Biochemist: What are we starting from?

Structural biologist: An antibody Fv against the bacterial copper chaperone CopZ. The structures and binding effects are model predictions, so experiments might show something different.

Biochemist: The target sequence is: MEKVKLNVKGMSCQHCVKAVESALEAIDGVSSVKVKLSSGTAVVLYDGAKTNVGALKAAINAQGYQAE

The starting Fv is: VH: QVQLVQSGAELKKPGSSVKVSCKASGYIDEFFQINWVKQAPGQGLEWIGRIYLDDGHTHYNQDFKDKATLTVDKSTNTAYMELSSLRSEDTAVYYCARTEHRALFDWGQGTLVTVSS VL: DIQMTQSPSTLSASVGDRVTITCKASENIGSKLSWYQQKPGKAPKLLIYGGSNLHTGVPSRFSGSGSGTDFTLTISSLQPDDFATYYCGQAKRLPYTFGQGTKVEVK

Predicted structure:
């Protein structure tokens, strides 16, 4: 399992948090997700054999937020 | 290893409310989330919602958003579920359970809530 | 919401039988499927996660297979301890949902 902390721009409410968490949780290989609105971050525990940071960022971007 | 211990059985009248507790012990990290699951007598399992232990943010099943309120007390590692405006169909065993690997790995022992006039 | 359909609802079996329970999702859930065992008066107990991963302490006679929409729980040789109700559950997206259960009872 690998762990990454992503900066997520554009989240303004708890609805945004729920959307980002749901999108990341749907990715095959993602074990745990924690999104914090106050810090604008997403922490993800994932299986590097099944997914990667690029795919995690793409999922966040698809929800309309910028992942760094 | 994680243990979840729930509060005891409750007998309530229609129209009242109840608050069920779920105390977590063992290894608790930033991903630690408590799910609540309803099982009415003789019925299957129905997910109510989940709450993160460290900051208390929640996700609700839309069917329960006006029935259940989830909170946490981080200082005691305890999650709470309050059921409001109790009716006979709220009679059920309520479980708390911890998510790991996208499954419910650790379960509390269940809390029977009985609503009768 | 993702609907989970289990079959059969009830299954009569004898010790030593090979038991197969199926679970069908209303949409593709990848491998985000788990299996639970529940005995009367007890909390559910996780058996299988991720479609096929055996949870720690679960006997090797239990196995899970499938991906996408069709999943199977197999008990290779039923033991007396295995008479129980079994549920599948999906965690692809919220709300999490469960099958209606399969009761495995003594023939």
């Amino acid at each position: 399992m690998e762990k990454v902390k992503l900066n997520v721009k554009g989240m303004s409410c708890q609805h945004c948090v729920k959307a980002v968490e749901s999108a990341l949780e749907a990715i095959d290989g993602v074990s745990s997700v924690k999104v914090k609105l106050s810090s604008g971050t997403a922490v993800v525990l994932y299986d590097g054999a099944k997914t990667n940071v690029g795919a995690l960022k793409a999922a966040i971007n698809a929800q309309g937020y910028q992942a760094e | 290893q994680v243990q979840l211990v729930q509060s005891g059985a409750e007998l309530k009248k229609p129209g009242s409310s109840v608050k069920v507790s779920c105390k977590a012990s063992g290894y608790i990290d930033e991903f630690f989330q408590i799910n609540w699951v309803k099982q009415a007598p003789g019925q299957g399992l129905e997910w109510i919602g989940r709450i993160y232990l460290d900051d208390g943010h929640t996700h609700y099943n839309q069917d329960f958003k006006d029935k259940a309120t989830l909170t946490v007390d981080k200082s005691t590692n305890t999650a709470y579920m309050e059921l409001s405006s109790l009716r006979s169909e709220d009679t059920a065993v309520y479980y708390c359970a911890r998510t790991e690997h996208r499954a419910l790995f650790d379960w509390g022992q269940g809390t029977l809530v009985t609503v009768s006039s | 919401d993702i609907q989970m359909t289990q079959s059969p609802s009830t299954l009569s079996a004898s010790v030593g039988d090979r038991v197969t329970i199926t679970c069908k999702a209303s949409e593709n859930i990848g491998s985000k499927l788990s299996w639970y065992q529940q005995k009367p008066g007890k909390a559910p107990k996780l058996l299988i996660y991720g479609g096929s991963n055996l949870h720690t302490g679960v006997p090797s006679r239990f196995s899970g297979s499938g991906s996408g929409t069709d999943f199977t729980l197999t008990i290779s040789s039923l033991q007396p301890d295995d008479f129980a109700t079994y549920y599948c559950g999906q965690a692809k997206r919220l709300p999490y949902t469960f099958g209606q259960g399969t009761k495995v009872e003594v023939k």

How does it sit?

Structural biologist: Numbering runs sequentially along each chain, and residues labelled heavy or light are the antibody's; the rest are the target's. Heavy Phe31 rests on strand residues including Val33, Val43 and Leu45, while heavy Glu30 pairs with Lys3. Heavy Arg50 and Arg102 meet an acidic helix face, and heavy Asp54 and Asp55 pair with Lys34. The light chain touches the stretch from Glu25 to Asp28.

Biochemist: What happens with heavy R50G + light S31F?

Structural biologist: The calculation strongly disfavors that mutant and finds no reliable binding pose. Heavy Arg50 bridges Glu21 and Glu25 from CDR-H2, and light Ser31 hydrogen-bonds to Asp28 from CDR-L1. Neither replacement can make those bonds, so either could be responsible.

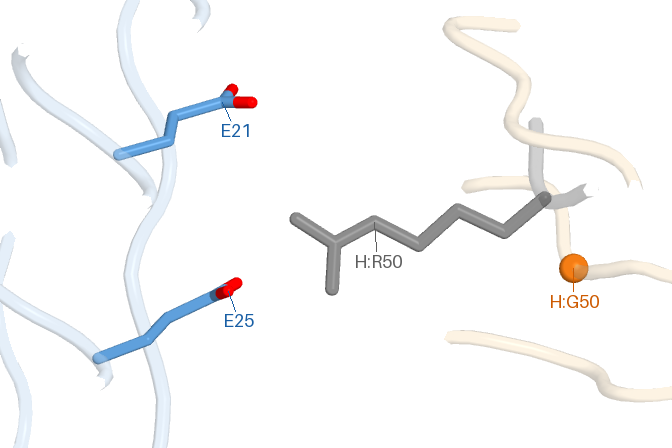
Heavy R50G near target Glu21 and Glu25, with the old side chain gray, the new orange and target residues blue. Dashes in these pictures mark polar contacts in a single prediction; the text counts only contacts that most of the models share.

Biochemist: And heavy Y52K?

Structural biologist: It is heavily disfavored too, with no dependable pose. Heavy Tyr52 lies against Glu21 and Lys34 and hydrogen-bonds to the Val33 backbone. Lysine may bring unwelcome positive charge beside Lys34.

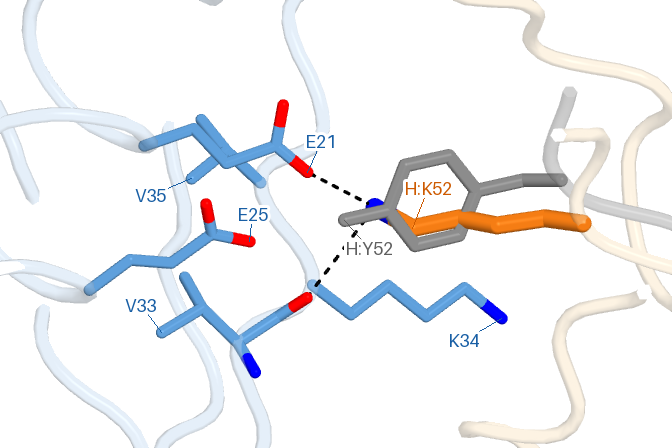
Heavy Y52K with target Glu21, Glu25, Val33, Lys34 and Val35.

Biochemist: How about heavy D54E + light G30V?

Structural biologist: The calculation favors this pair, which becomes the baseline. The longer acid at heavy 54 switches its salt bridge from Lys34 to Lys36, and light Val30 leans on Asp28, where glycine had no lasting contact. Heavy His101 gains a hydrogen bond to target Ser31, while light Ser31 loses its bond to Asp28 and heavy Tyr52 leaves Glu21. Neither substitution can be credited alone.

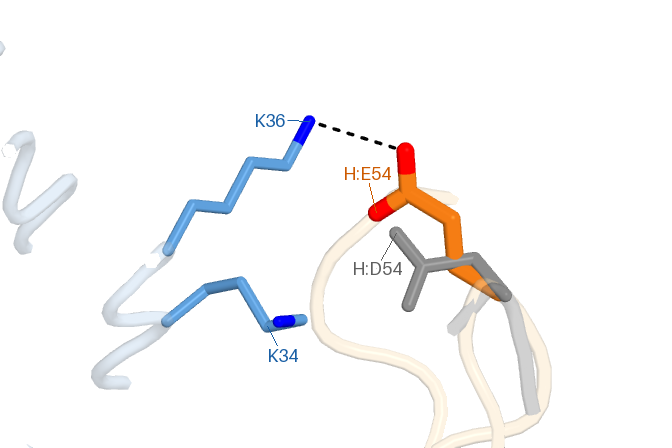
Heavy D54E with target Lys34 and Lys36.

Biochemist: What does heavy Q33K do?

Structural biologist: It is sharply disfavored, and the complex becomes uncertain. Heavy Gln33, in CDR-H1, has no persistent target contact, so lost bonds don't explain this.

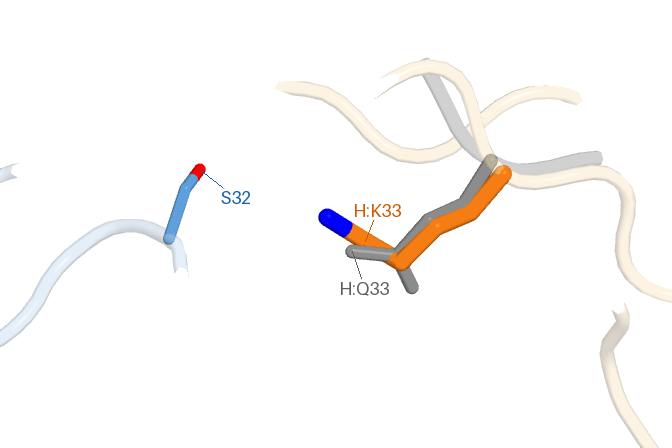
Heavy Q33K near target Ser32.

Biochemist: Take heavy Y52H + E54W.

Structural biologist: The calculation comes down hard against it, with no convincing pose. It replaces both the tyrosine bonded to Val33 and the acid paired with Lys36. Tryptophan cannot form that salt bridge, though the blame can't be divided.

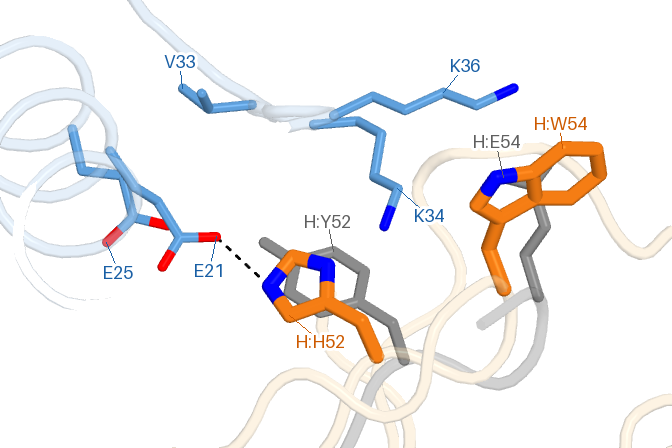
Heavy Y52H + E54W with target Glu21, Glu25, Val33, Lys34 and Lys36.

Biochemist: And heavy R50G + Y52F?

Structural biologist: Again strongly disfavored, without a trustworthy pose. Phenylalanine keeps the ring but lacks the hydroxyl for bonding to Val33, and glycine gives up both bridges to the helix. Both R50G mutants fare badly, which suggests the arginine matters without isolating it.

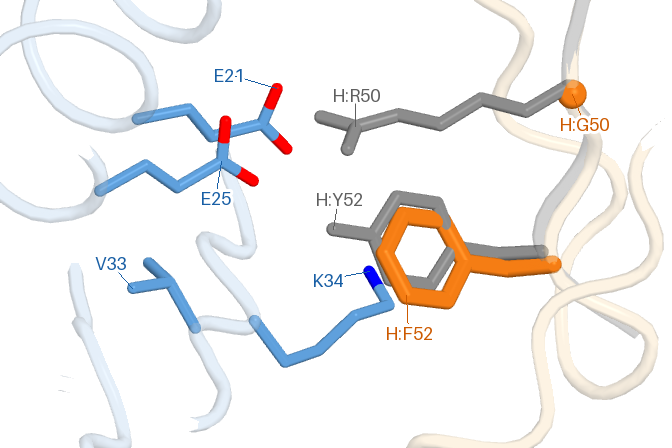
Heavy R50G + Y52F laid onto the earlier design's pose, with target Glu21, Glu25, Val33 and Lys34.

Biochemist: What about heavy Y52M?

Structural biologist: That is disfavored by a wide margin, and its placement is unresolved. Methionine might lie along Lys34 as tyrosine does, but it offers neither the hydroxyl nor a complementary charge.

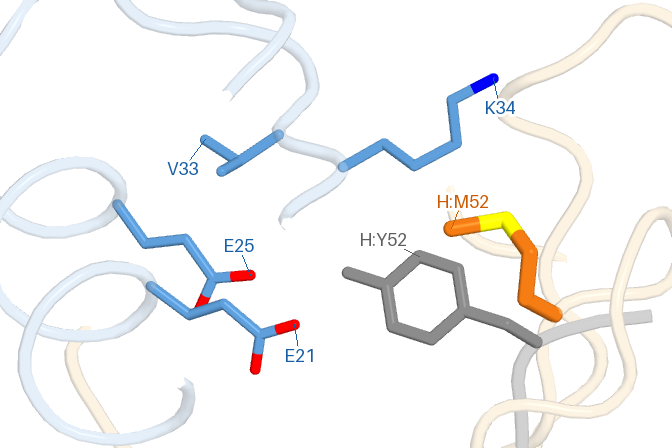
Heavy Y52M with target Glu21, Glu25, Val33 and Lys34.

Biochemist: How does heavy H59I fare?

Structural biologist: The calculation strongly disfavors it and settles on no clear pose. Heavy His59, in CDR-H2, rests on Lys18 and hydrogen-bonds to Glu21. Isoleucine cannot make that bond, which may be the cost.

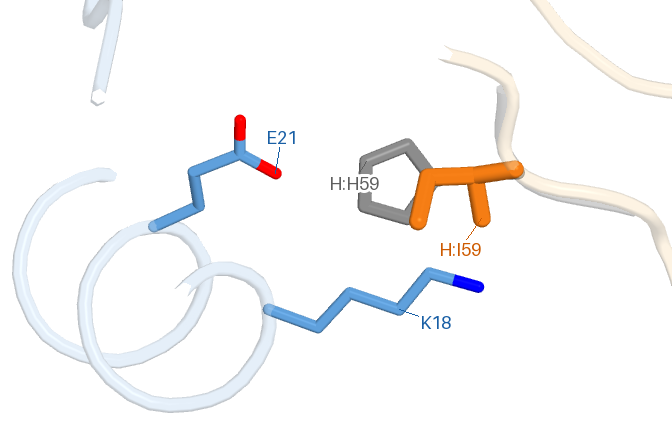
Heavy H59I laid onto the earlier design's pose, with target Lys18 and Glu21.

Biochemist: And heavy E30D?

Structural biologist: It is heavily disfavored, leaving no reliable complex. Heavy Glu30 reaches from CDR-H1 to Lys3. Aspartate keeps the charge but is one carbon shorter, so reach probably matters.

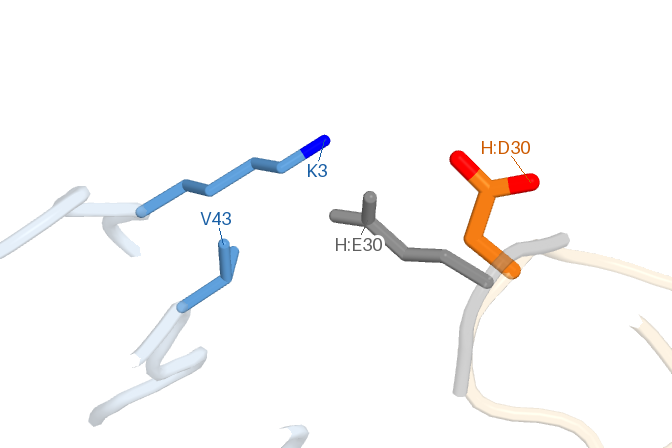
Heavy E30D with target Lys3 and Val43.

Biochemist: What about heavy Y52D?

Structural biologist: This one is favored by the calculation and becomes the baseline. Aspartate trades the Val33 bond and the packing on Lys34 for a salt bridge to that lysine, despite sitting near the like-charged Glu21. Heavy Thr58 gains a backbone hydrogen bond to Lys18, and heavy His57 lets go of Glu21. So the ring is dispensable, apparently when its replacement supplies a strong polar interaction, here one that lysine and methionine cannot offer.

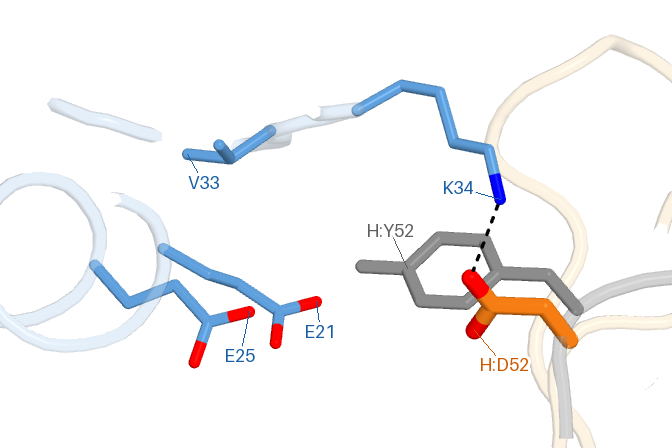
Heavy Y52D with target Glu21, Glu25, Val33 and Lys34.

Biochemist: And heavy H57L?

Structural biologist: The calculation strongly favors it, making it the new baseline. Heavy His57, in CDR-H2, now bonds to Gln14 and rests on Lys18; leucine keeps only the packing, plausibly suiting the lysine's hydrocarbon stem. Heavy Glu54 and the heavy Glu30 backbone both gain bonds to Lys34, heavy Asp52 no longer crowds Glu21, and heavy Phe31 leaves Lys3. The benefit may come largely from this resettling.

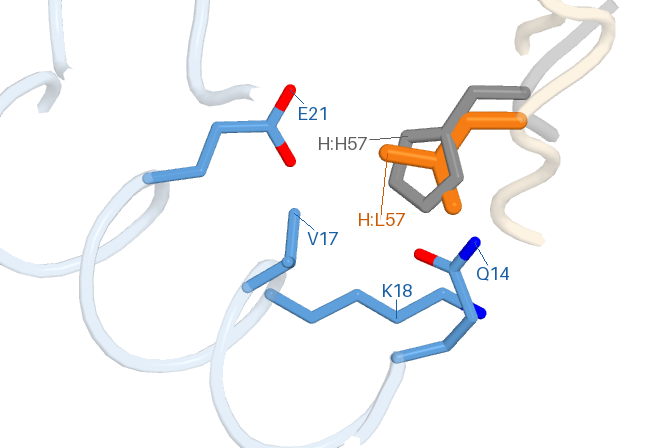
Heavy H57L with target Gln14, Val17, Lys18 and Glu21.

Biochemist: What of light G51A + R93K?

Structural biologist: The calculation is essentially indifferent, so the baseline stays. These positions, in CDR-L2 and CDR-L3, make no sustained target contact before or after.

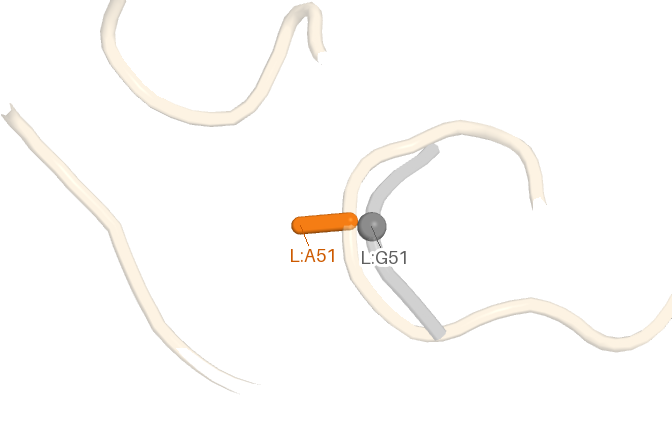
Light G51A, with no target residue close enough to draw.

Biochemist: How about light V30R?

Structural biologist: It is disfavored. Arginine still lies against Asp28 and adds a hydrogen bond to the Ala26 backbone, but forms no salt bridge. Meanwhile heavy Asp55 loses its bridge to Lys34, so a local gain may be disturbing the fit elsewhere.

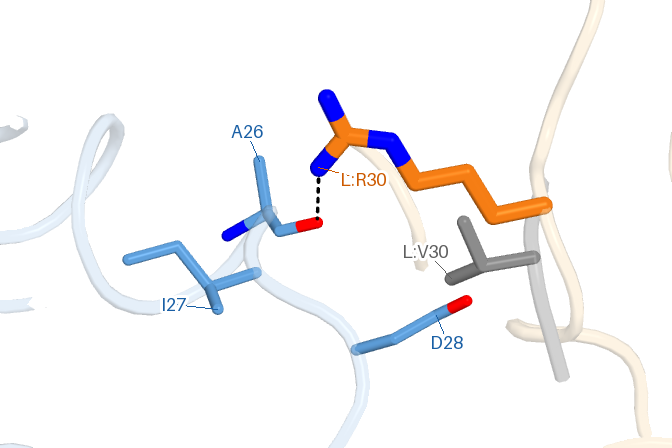
Light V30R with target Ala26, Ile27 and Asp28.

Biochemist: And heavy Q33K + H101E?

Structural biologist: It is neither favored nor disfavored, and isn't kept. Heavy Lys33 bonds to the Val33 backbone, which glutamine only grazed. In CDR-H3, heavy Glu101 merely brushes Met1 and target Ser31, losing histidine's hydrogen bond, and the heavy Glu30 backbone releases Lys34. Gains and losses may cancel. Q33K is tolerated here, but both its partner and the baseline differ from before, so the reason is unclear.

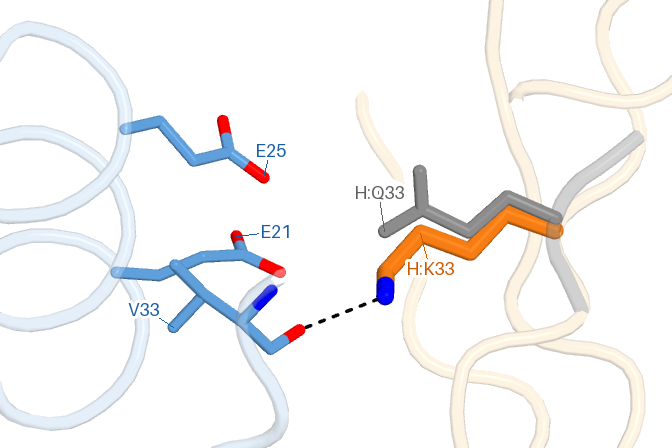
Heavy Q33K with target Glu21, Glu25 and Val33.

Biochemist: What does light S31Y do?

Structural biologist: The calculation strongly disfavors it. Serine skims Asp28 and Lys50, tyrosine skims only Asp28, and heavy Phe31 regains contact with Lys3. Such small shifts don't explain the result, though the other aromatic mutant at this position also fares badly.

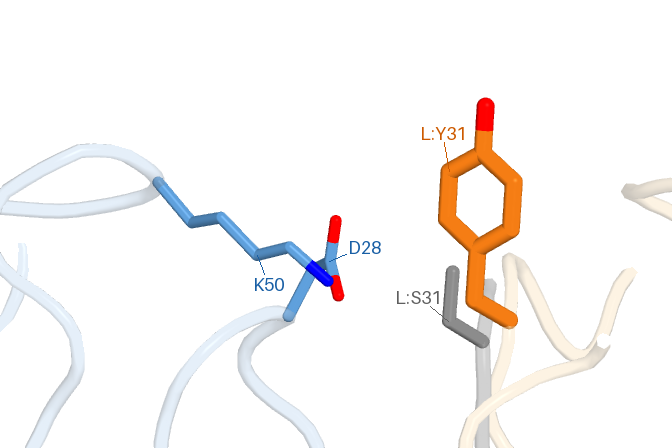
Light S31Y with target Asp28 and Lys50.

Biochemist: Which design comes out best overall?

Structural biologist: The one with heavy Y52D + D54E + H57L + light G30V. It is strongly favored over the start, with a confidently predicted interface.

Its sequence is: VH: QVQLVQSGAELKKPGSSVKVSCKASGYIDEFFQINWVKQAPGQGLEWIGRIDLEDGLTHYNQDFKDKATLTVDKSTNTAYMELSSLRSEDTAVYYCARTEHRALFDWGQGTLVTVSS VL: DIQMTQSPSTLSASVGDRVTITCKASENIVSKLSWYQQKPGKAPKLLIYGGSNLHTGVPSRFSGSGSGTDFTLTISSLQPDDFATYYCGQAKRLPYTFGQGTKVEVK

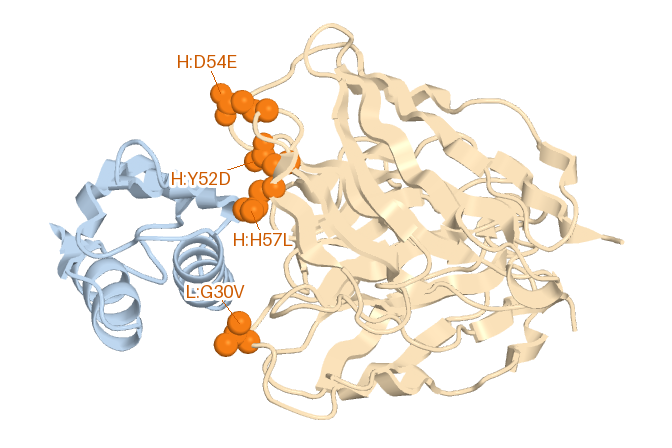
The final complex, target pale blue and binder pale orange, with side chains that differ from the start as orange spheres.

Biochemist: So what does this target want from a binder?

Structural biologist: The predictions favor acids at heavy 52, 54 and 55 around Lys34, and a full-length glutamate at heavy 30 for Lys3. On the helix, they favor leucine at heavy 57 against Lys18 and histidine at heavy 59 bonding to Glu21. The best design also keeps heavy Arg50 and Arg102 on the helix glutamates, heavy Phe31 on the hydrophobic strand patch, and light Lys32 bonded to the backbone around Ile27, though none is tested alone. Beside Asp28, they prefer valine to arginine at light 30 and serine to tyrosine at light 31. They argue against lysine or methionine at heavy 52, shortening heavy Glu30, and swapping heavy His59 for a side chain that cannot hydrogen-bond.